Refining a minibinder against a bacterial DUF3224 protein

A tyrosine, with a ring to lean against and a hydroxyl to hydrogen bond with, sits among the strands of a bacterial DUF3224 domain-containing protein. That protein is our target, and the binder is a helical minibinder of 79 residues. All structures and outcomes here are computed predictions, untested by experiment.

Target: MGKSEATGTFEVRLTPAESGDGPIGTLSIDKTFQGDLQGTSVGQMLAFRTPVEGSAGYVAMERVTGTLAGRHGSFTLQHNGLMDRGAPSLAVVVVPDSGTDGLSGLTGTMEIIVSPGRHDYCFHYGLPA

Starting binder: SKDFSIFMKNIDKFYRAAQVDDPELRKEVVKIYEEMLATGKLSENDRKIAKELIEAAKKGDIEAYYRALKRFAPFLILI

Folding the sequences together gives this model.
């Protein structure tokens, strides 16, 4: 099984954590994926906003449960995101060996494109035969 | 920091207002942004952006709202 590409959309809900007194925001993430990857995820996000317009960062982990290429299982995505005065830099990668069941051995990276009213993903993944 | 806690408490609403065309949600986020302005704790630049967010929400201009949100809380545009 070679490298493949899955595309689709997702919806996101962000829920603030109880602790709101520190400079780093803590949030829960809930996503629903549609298209070639079908499933849901739950995760957590740490975010930091700077006083400079358009500069901020976040890290996140989210556990996806769903179906990809006819295989059902779960896997974990790790996010490292920066915005540098409006210039984005984002890495979203499958945590090594986080895949289970039909998704055991899953590797990959995900591109996320956010626009008004729409979240698109392109998931470049590998699965063993 | 203290002014940002009101934003964080309501972050899902502010985020969703950039994603869906919902007049009731727009009314709600306008009220919260106005509360933030009333605290007097926002920086000069943040006050300007908050006013832009309010104006875009009142007009139902989701693209203008999205652009202002990207300047105010950029991490929301990446997730």
């Amino acid at each position: 099984m070679g490298k493949s590409e899955a595309t689709g959309t997702f919806e996101v809900r962000l829920t603030p954590a109880e602790s709101g007194d520190g400079p780093i925001g803590t949030l829960s993430i809930d996503k629903t994926f549609q298209g070639d990857l079908q499933g849901t995820s739950v995760g957590q996000m740490l975010a930091f906003r700077t006083p400079v317009e358009g500069s901020a960062g976040y890290v996140a982990m989210e556990r996806v449960t769903g179906t990809l290429a006819g295989r059902h299982g779960s896997f974990t995505l790790q996010h490292n995101g920066l915005m540098d005065r409006g210039a984005p830099s984002l890495a979203v990668v499958v945590v090594p060996d986080s895949g289970t069941d039909g998704l055991s051995g899953l590797t990959g990276t995900m591109e996320i494109i956010v626009s008004p009213g729409r979240h698109d993903y392109c998931f470049h993944y590998g699965l063993p035969a | 920091s203290k002014d940002f806690s009101i934003f964080m408490k309501n972050i899902d609403k502010f985020y969703r207002a950039a994603q869906v065309d919902d007049p009731e949600l727009r009314k709600e986020v306008v009220k919260i942004y106005e509360e933030m302005l009333a605290t007097g704790k926002l920086s000069e630049n943040d006050r300007k952006i908050a006013k832009e967010l309010i104006e875009a929400a009142k007009k139902g201009d989701i693209e203008a709202y999205y652009r202002a949100l990207k300047r105010f809380a950029p991490f929301l545009i990446l997730i």

The tyrosine is target Tyr58, which meets the binder's short fifth helix and tail. The binder's first helix runs past target Leu14 toward His119, while its fourth reaches from target Pro116 to Glu53. Each round makes several replacements in the parent sequence, the best binder so far.

Round 1 checks Ile49→Gly/Pro74→Arg/Leu76→Ala, and predicted affinity is sharply down. In the parent, binder Pro74 nestles against target Gly54, Ser55, Ala56 and Met83, Ile49 rests on target Glu53, and Leu76 grazes target Leu14. The variant cannot be placed reliably on the target. Arginine may crowd the proline's site, and glycine may weaken the third helix.

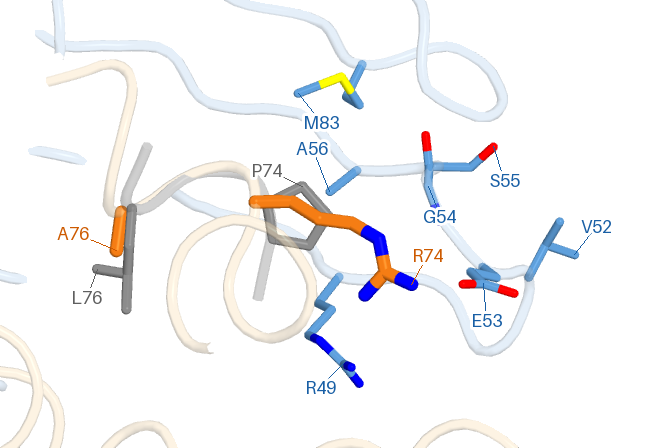
Pro74→Arg/Leu76→Ala, with old side chains in gray, new ones in orange, and target residues including Gly54, Ala56 and Met83 in blue. The close-ups each come from a single predicted structure, whose polar contacts are dashed; the text follows the consensus of the predictions, so the two can differ.

In round 2, under Asp12→Tyr/Phe75→Leu, predicted binding is severely impaired. Binder Asp12 forms a salt bridge with target Arg13 and a hydrogen bond to the Leu14 backbone; tyrosine merely lies against both. Binder Leu75 still reaches target Met45, Ala47 and Tyr58, but may fill that hydrophobic patch less well than a ring.

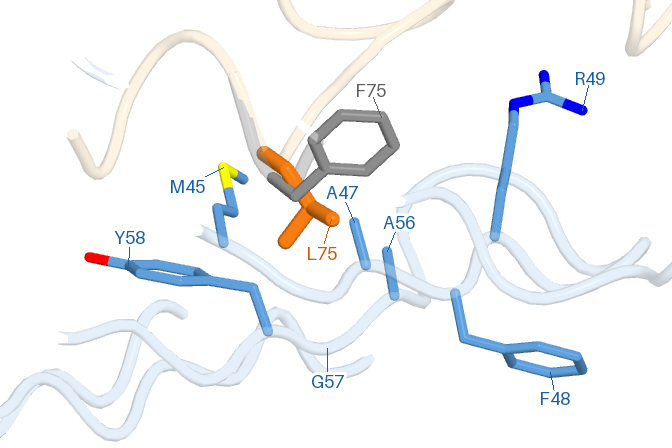
Phe75→Leu beside target Met45, Ala47 and Tyr58.

Round 3 tries Met8→Asn/Lys70→Phe/Leu76→Trp, which seems to hurt modelled binding badly. Binder Met8 lies on target Gly25 and Leu27, whereas the shorter, polar asparagine hardly reaches the surface, a plausible cost. Binder Phe70 keeps the contact with target Met83, and Trp76 finds no stable partner.

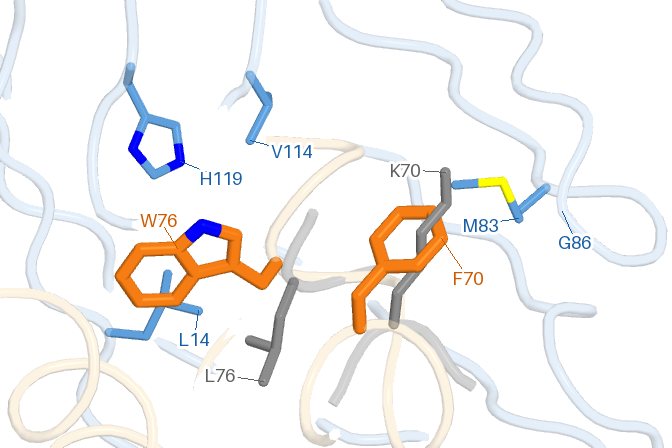
Lys70→Phe/Leu76→Trp with target Leu14, Met83 and Val114.

For round 4, consider Lys9→Leu/Arg71→Gln. Relative to the parent sequence, predicted affinity is lowered. Binder position 9 only brushes target Pro16 either way, so suspicion falls on position 71. Glutamine still touches target Glu53, but lacks the charge for arginine's salt bridge, and a backbone hydrogen bond to target Gly54 also disappears.

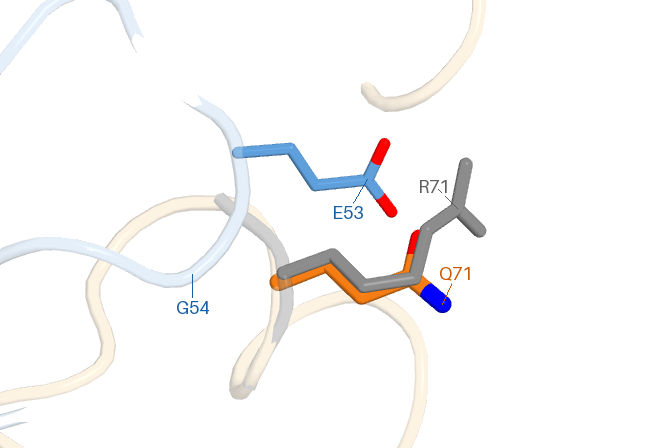
Arg71→Gln beside target Glu53 and Gly54.

Round 5 checks Phe72→Tyr/Ile79→Leu, and predicted affinity is essentially flat. Binder Tyr72 meets target Arg49 as phenylalanine does. At the binder's tail, Leu79 trades target Ile29 for Val12 and Leu14 while keeping Met45 and Tyr58, apparently an even exchange of hydrophobic surface. A tie leaves the parent sequence in place.

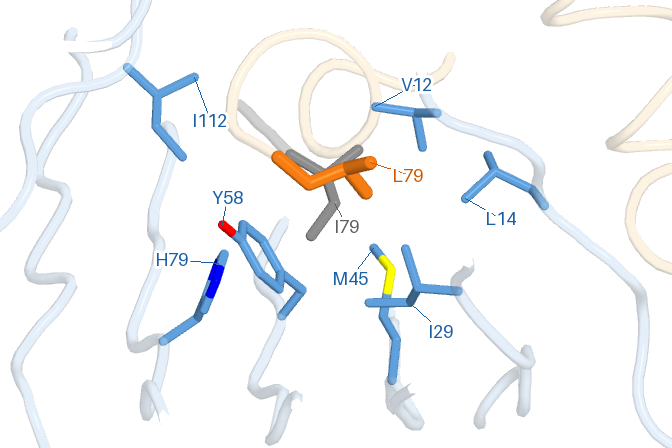
Ile79→Leu among target Val12, Leu14, Ile29, Met45 and Tyr58.

In round 6, under Phe4→Trp/Lys9→Asn/Arg16→Tyr, computed binding is about preserved. Binder Trp4 and Tyr16 gain hydrogen bonds to the target backbone at Pro23 and Leu14, respectively, and a positive charge next to target Arg13 is removed. Binder Asn9 stays peripheral. However, binder Asp12 loses its salt bridge and Met8 leaves target Leu27, so gains and losses may cancel.

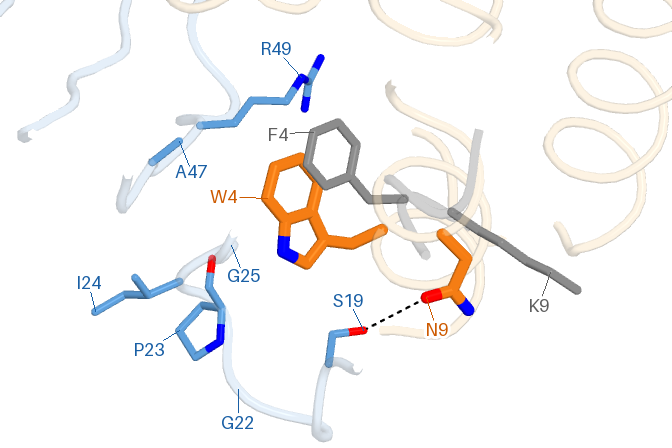
Phe4→Trp/Lys9→Asn with target Pro23, Gly25 and Arg49.

Round 7 tries Tyr15→Trp/Tyr66→His/Lys70→Tyr, which seems to hurt predicted binding. Binder Trp15 stays against target Val12 and Leu14 but gives up the hydrogen bond to His119. Binder His66 loses hold of target Val114, while Tyr70 moves there from target Met83. Any of these changes could contribute.

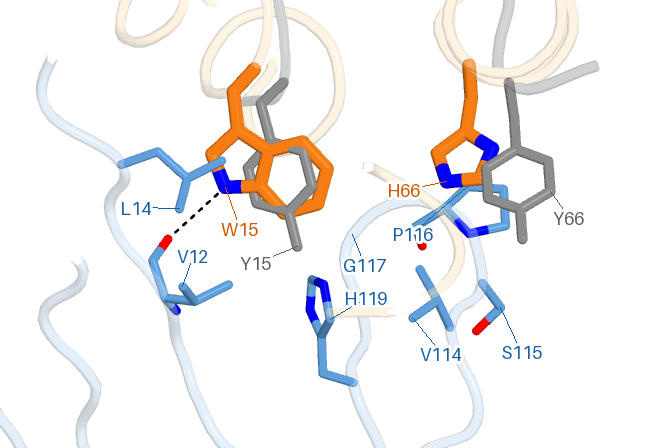
Tyr15→Trp/Tyr66→His with target Val12, Leu14, Val114, Pro116 and His119.

For round 8, consider Gln19→Phe/Ile77→Met. Relative to the parent sequence, predicted affinity is raised. On the binder's first helix, Gln19 touches only target His119, whereas phenylalanine spreads across Val114, Gly117, Arg118 and His119. Binder Ile11 also gains target Leu14. Position 77 only skims target Val114 before and after, so the broad ring covering this turn between strands is the likelier cause. Both replacements enter the parent sequence.

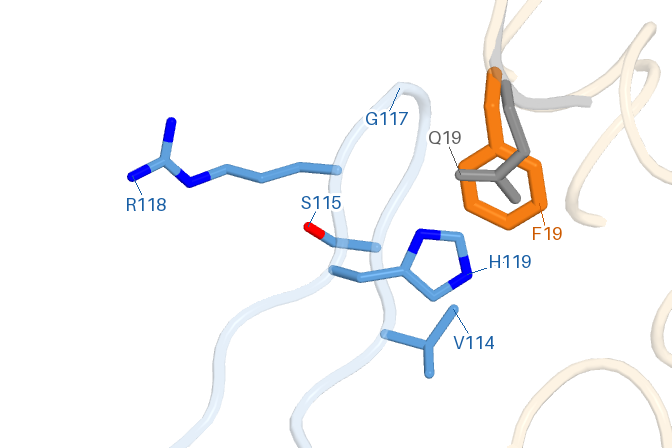
Gln19→Phe beside target Val114, Gly117, Arg118 and His119.

Round 9 checks Asp12→Trp/Arg16→Trp/Phe75→Leu, and predicted affinity is far down. Binder Trp12 loses the hydrogen bond to target Leu14, and Trp16 leaves target Arg13 with little in return. Binder Leu75 keeps phenylalanine's neighbours. As in round 2, a bulky residue at 12 accompanies leucine at 75, so their effects cannot be separated.

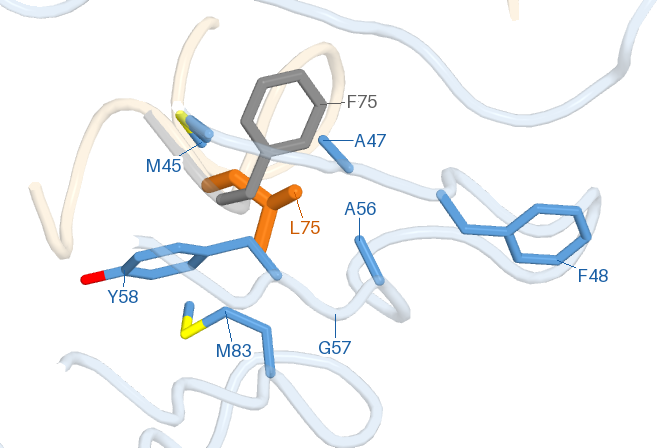
Phe75→Leu with target Met45, Ala47, Ala56 and Tyr58.

In round 10, under Ala18→Val/Tyr66→Glu, modelled binding is impaired. Binder Val18 retains the backbone hydrogen bond with target Gly117. Binder Tyr66 lies along target Val114, Ser115 and Pro116, but glutamate reaches only the proline. A charged side chain is probably a poor substitute for a ring on this uncharged stretch.

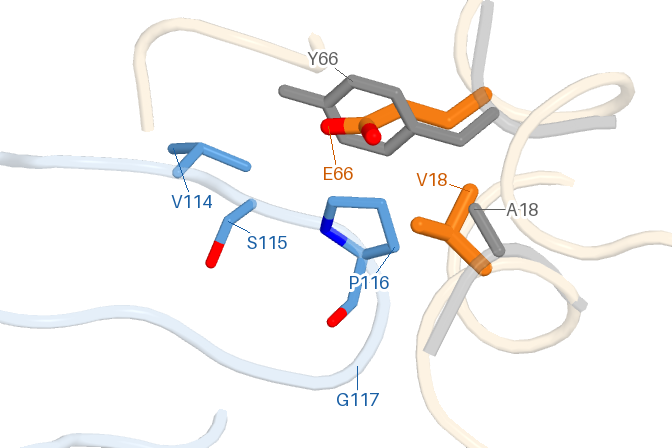
Ala18→Val/Tyr66→Glu with target Val114, Ser115, Pro116 and Gly117.

Round 11 tries Phe4→Leu/Lys9→Ser, which seems neutral for predicted binding. Binder Leu4 keeps only a trace of phenylalanine's contact with target Arg49, and Ser9, like lysine, scarcely meets target Pro16. Neither original side chain appears to contribute much.

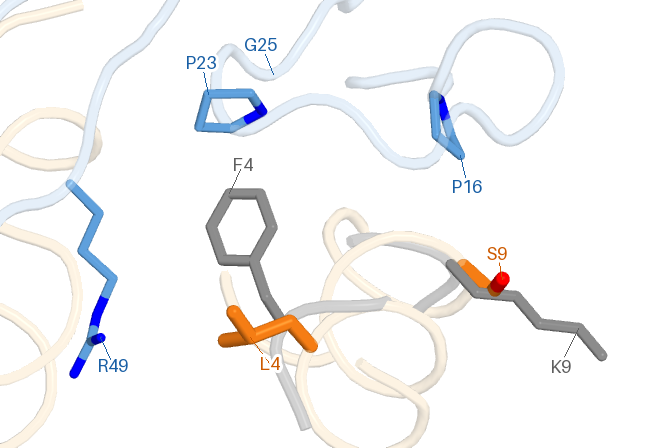
Phe4→Leu/Lys9→Ser with target Pro16 and Arg49.

For round 12, consider Asp12→Gln/Tyr66→Thr/Phe72→Gln. Expected affinity is lower than that of the parent sequence. Binder Gln12 keeps the hydrogen bond to target Leu14, and Gln72 the one to target Arg49. The small Thr66, however, holds target Pro116 while losing Val114 and Ser115. This echoes round 10, though binder Ile11 and Arg16 lose contacts too.

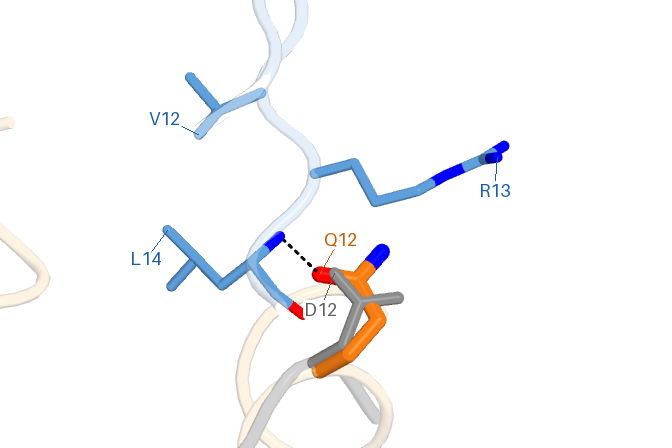
Asp12→Gln beside target Val12, Arg13 and Leu14.

Round 13 checks Pro23→Glu/Tyr66→Phe/Phe72→Leu, and predicted affinity is up. Binder Phe66 covers target Val114 through Pro116 without tyrosine's hydrogen bond, suggesting that the ring matters more than the hydroxyl. Binder Leu72 keeps its backbone bond to target Arg49, and binder position 23, in the second helix, has no lasting target contact either way. The contacts do not explain the gain. All three replacements are carried forward.

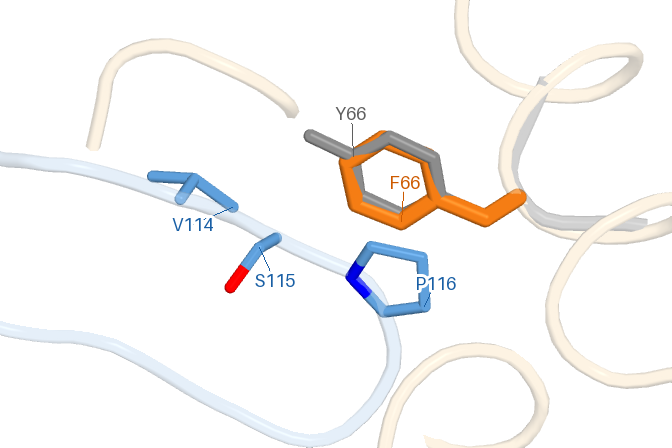
Tyr66→Phe beside target Val114, Ser115 and Pro116.

In round 14, under Lys2→Leu/Phe19→Gln/Leu78→Thr, predicted binding is greatly impaired. Binder position 2 stays clear of the interface, while Gln19 retreats to target His119 alone. Binder Thr78 keeps target Tyr58 and picks up Leu90, but abandons Gly81, Leu82 and Met83. The smaller, polar side chain probably leaves leucine's hydrophobic site underfilled, compounding the loss of the ring at 19.

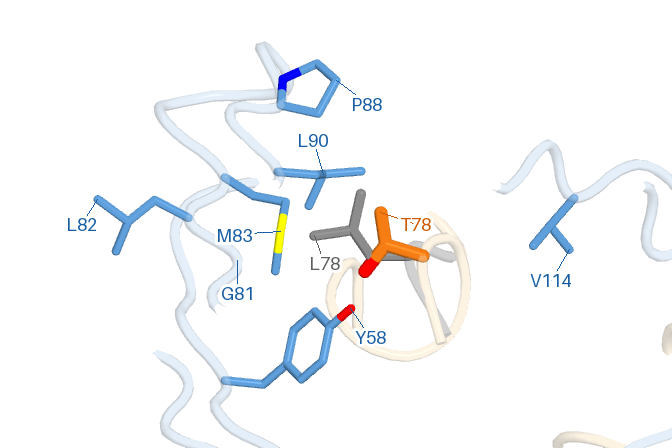
Leu78→Thr among target Tyr58, Gly81, Leu82, Met83 and Leu90.

Round 15 tries Phe19→Gln/Phe66→Tyr, which seems to hurt computed binding. Both replacements restore starting residues. Binder Tyr66 regains its hydrogen bond to the target Val114 backbone, but Gln19 again covers less surface, and binder Asp12 loses its bond to target Leu14. This supports a role for Phe19 without isolating it, and the milder drop than in round 14 hints that Leu78 matters there.

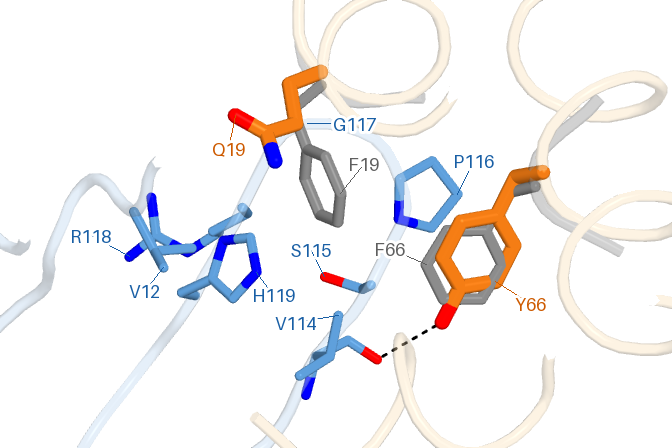
Phe19→Gln/Phe66→Tyr with target Val114 through His119.

For round 16, consider Phe4→Trp/Leu72→Met. Relative to the parent sequence, predicted affinity is neither clearly raised nor lowered. Binder Trp4 rests on target Arg49 as phenylalanine does. Binder Met72 bonds to the same arginine through its backbone, as leucine does, which may explain the tolerance.

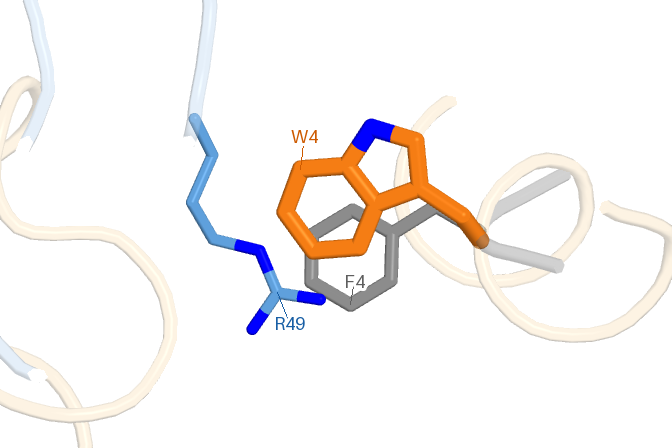
Phe4→Trp beside target Arg49.

Round 17 checks Phe66→Met/Leu72→Asp/Ala73→Met, and predicted affinity is down. Binder Met66 keeps the ring's target neighbours, Asp72 adds a salt bridge to target Arg49, and position 73 remains at that arginine's fringe. The contacts offer no clear reason. A flexible chain at 66 or the cost of stripping water from Asp72 might outweigh the new charge pair.

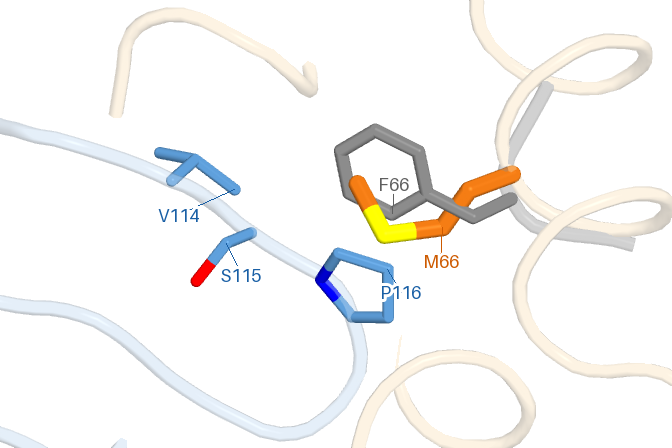
Phe66→Met beside target Val114, Ser115 and Pro116.

The best design overall comes from round 13 and carries Gln19→Phe/Pro23→Glu/Tyr66→Phe/Phe72→Leu/Ile77→Met. It is predicted to bind far better than the starting design, and its interface is modelled with confidence.

Final binder: SKDFSIFMKNIDKFYRAAFVDDEELRKEVVKIYEEMLATGKLSENDRKIAKELIEAAKKGDIEAYFRALKRLAPFLMLI

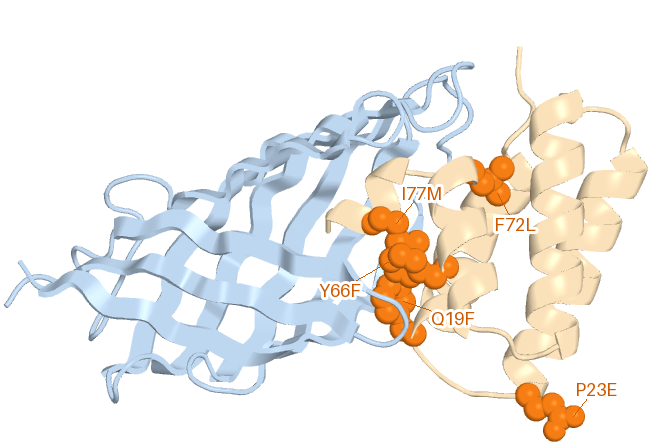
The final complex, with the target in pale blue, the binder in pale orange, and side chains that differ from the start as orange spheres.

Against this target, the predictions favor aromatic cover over the stretch from Val114 to His119, supplied by phenylalanines at binder positions 19 and 66. Around target Tyr58 and Met83, they favor a compact Pro74 and substantial hydrophobic side chains in the binder: Phe75, Leu78, and isoleucine or leucine at 79. The preferred designs also keep binder Met8 on target Leu27, along with specific polar pairings: binder Asp12 with target Arg13 and Leu14, binder Tyr15 with target His119, and binder Arg71 with target Glu53. Binder positions 4 and 9 appear permissive, and 72 accepts several large, uncharged side chains.

The predictions disfavor designs with small, charged or flexible residues at binder position 66, short polar ones at 8 or 78, bulky rings at 12, glutamine at 19 or 71, or arginine at 74. Because every replacement is tested alongside others, each of these preferences is an inference. Overall, the favored binder covers the target's nonpolar patches and keeps its charge pairs, and an extra hydrogen bond or salt bridge does not guarantee better predicted binding.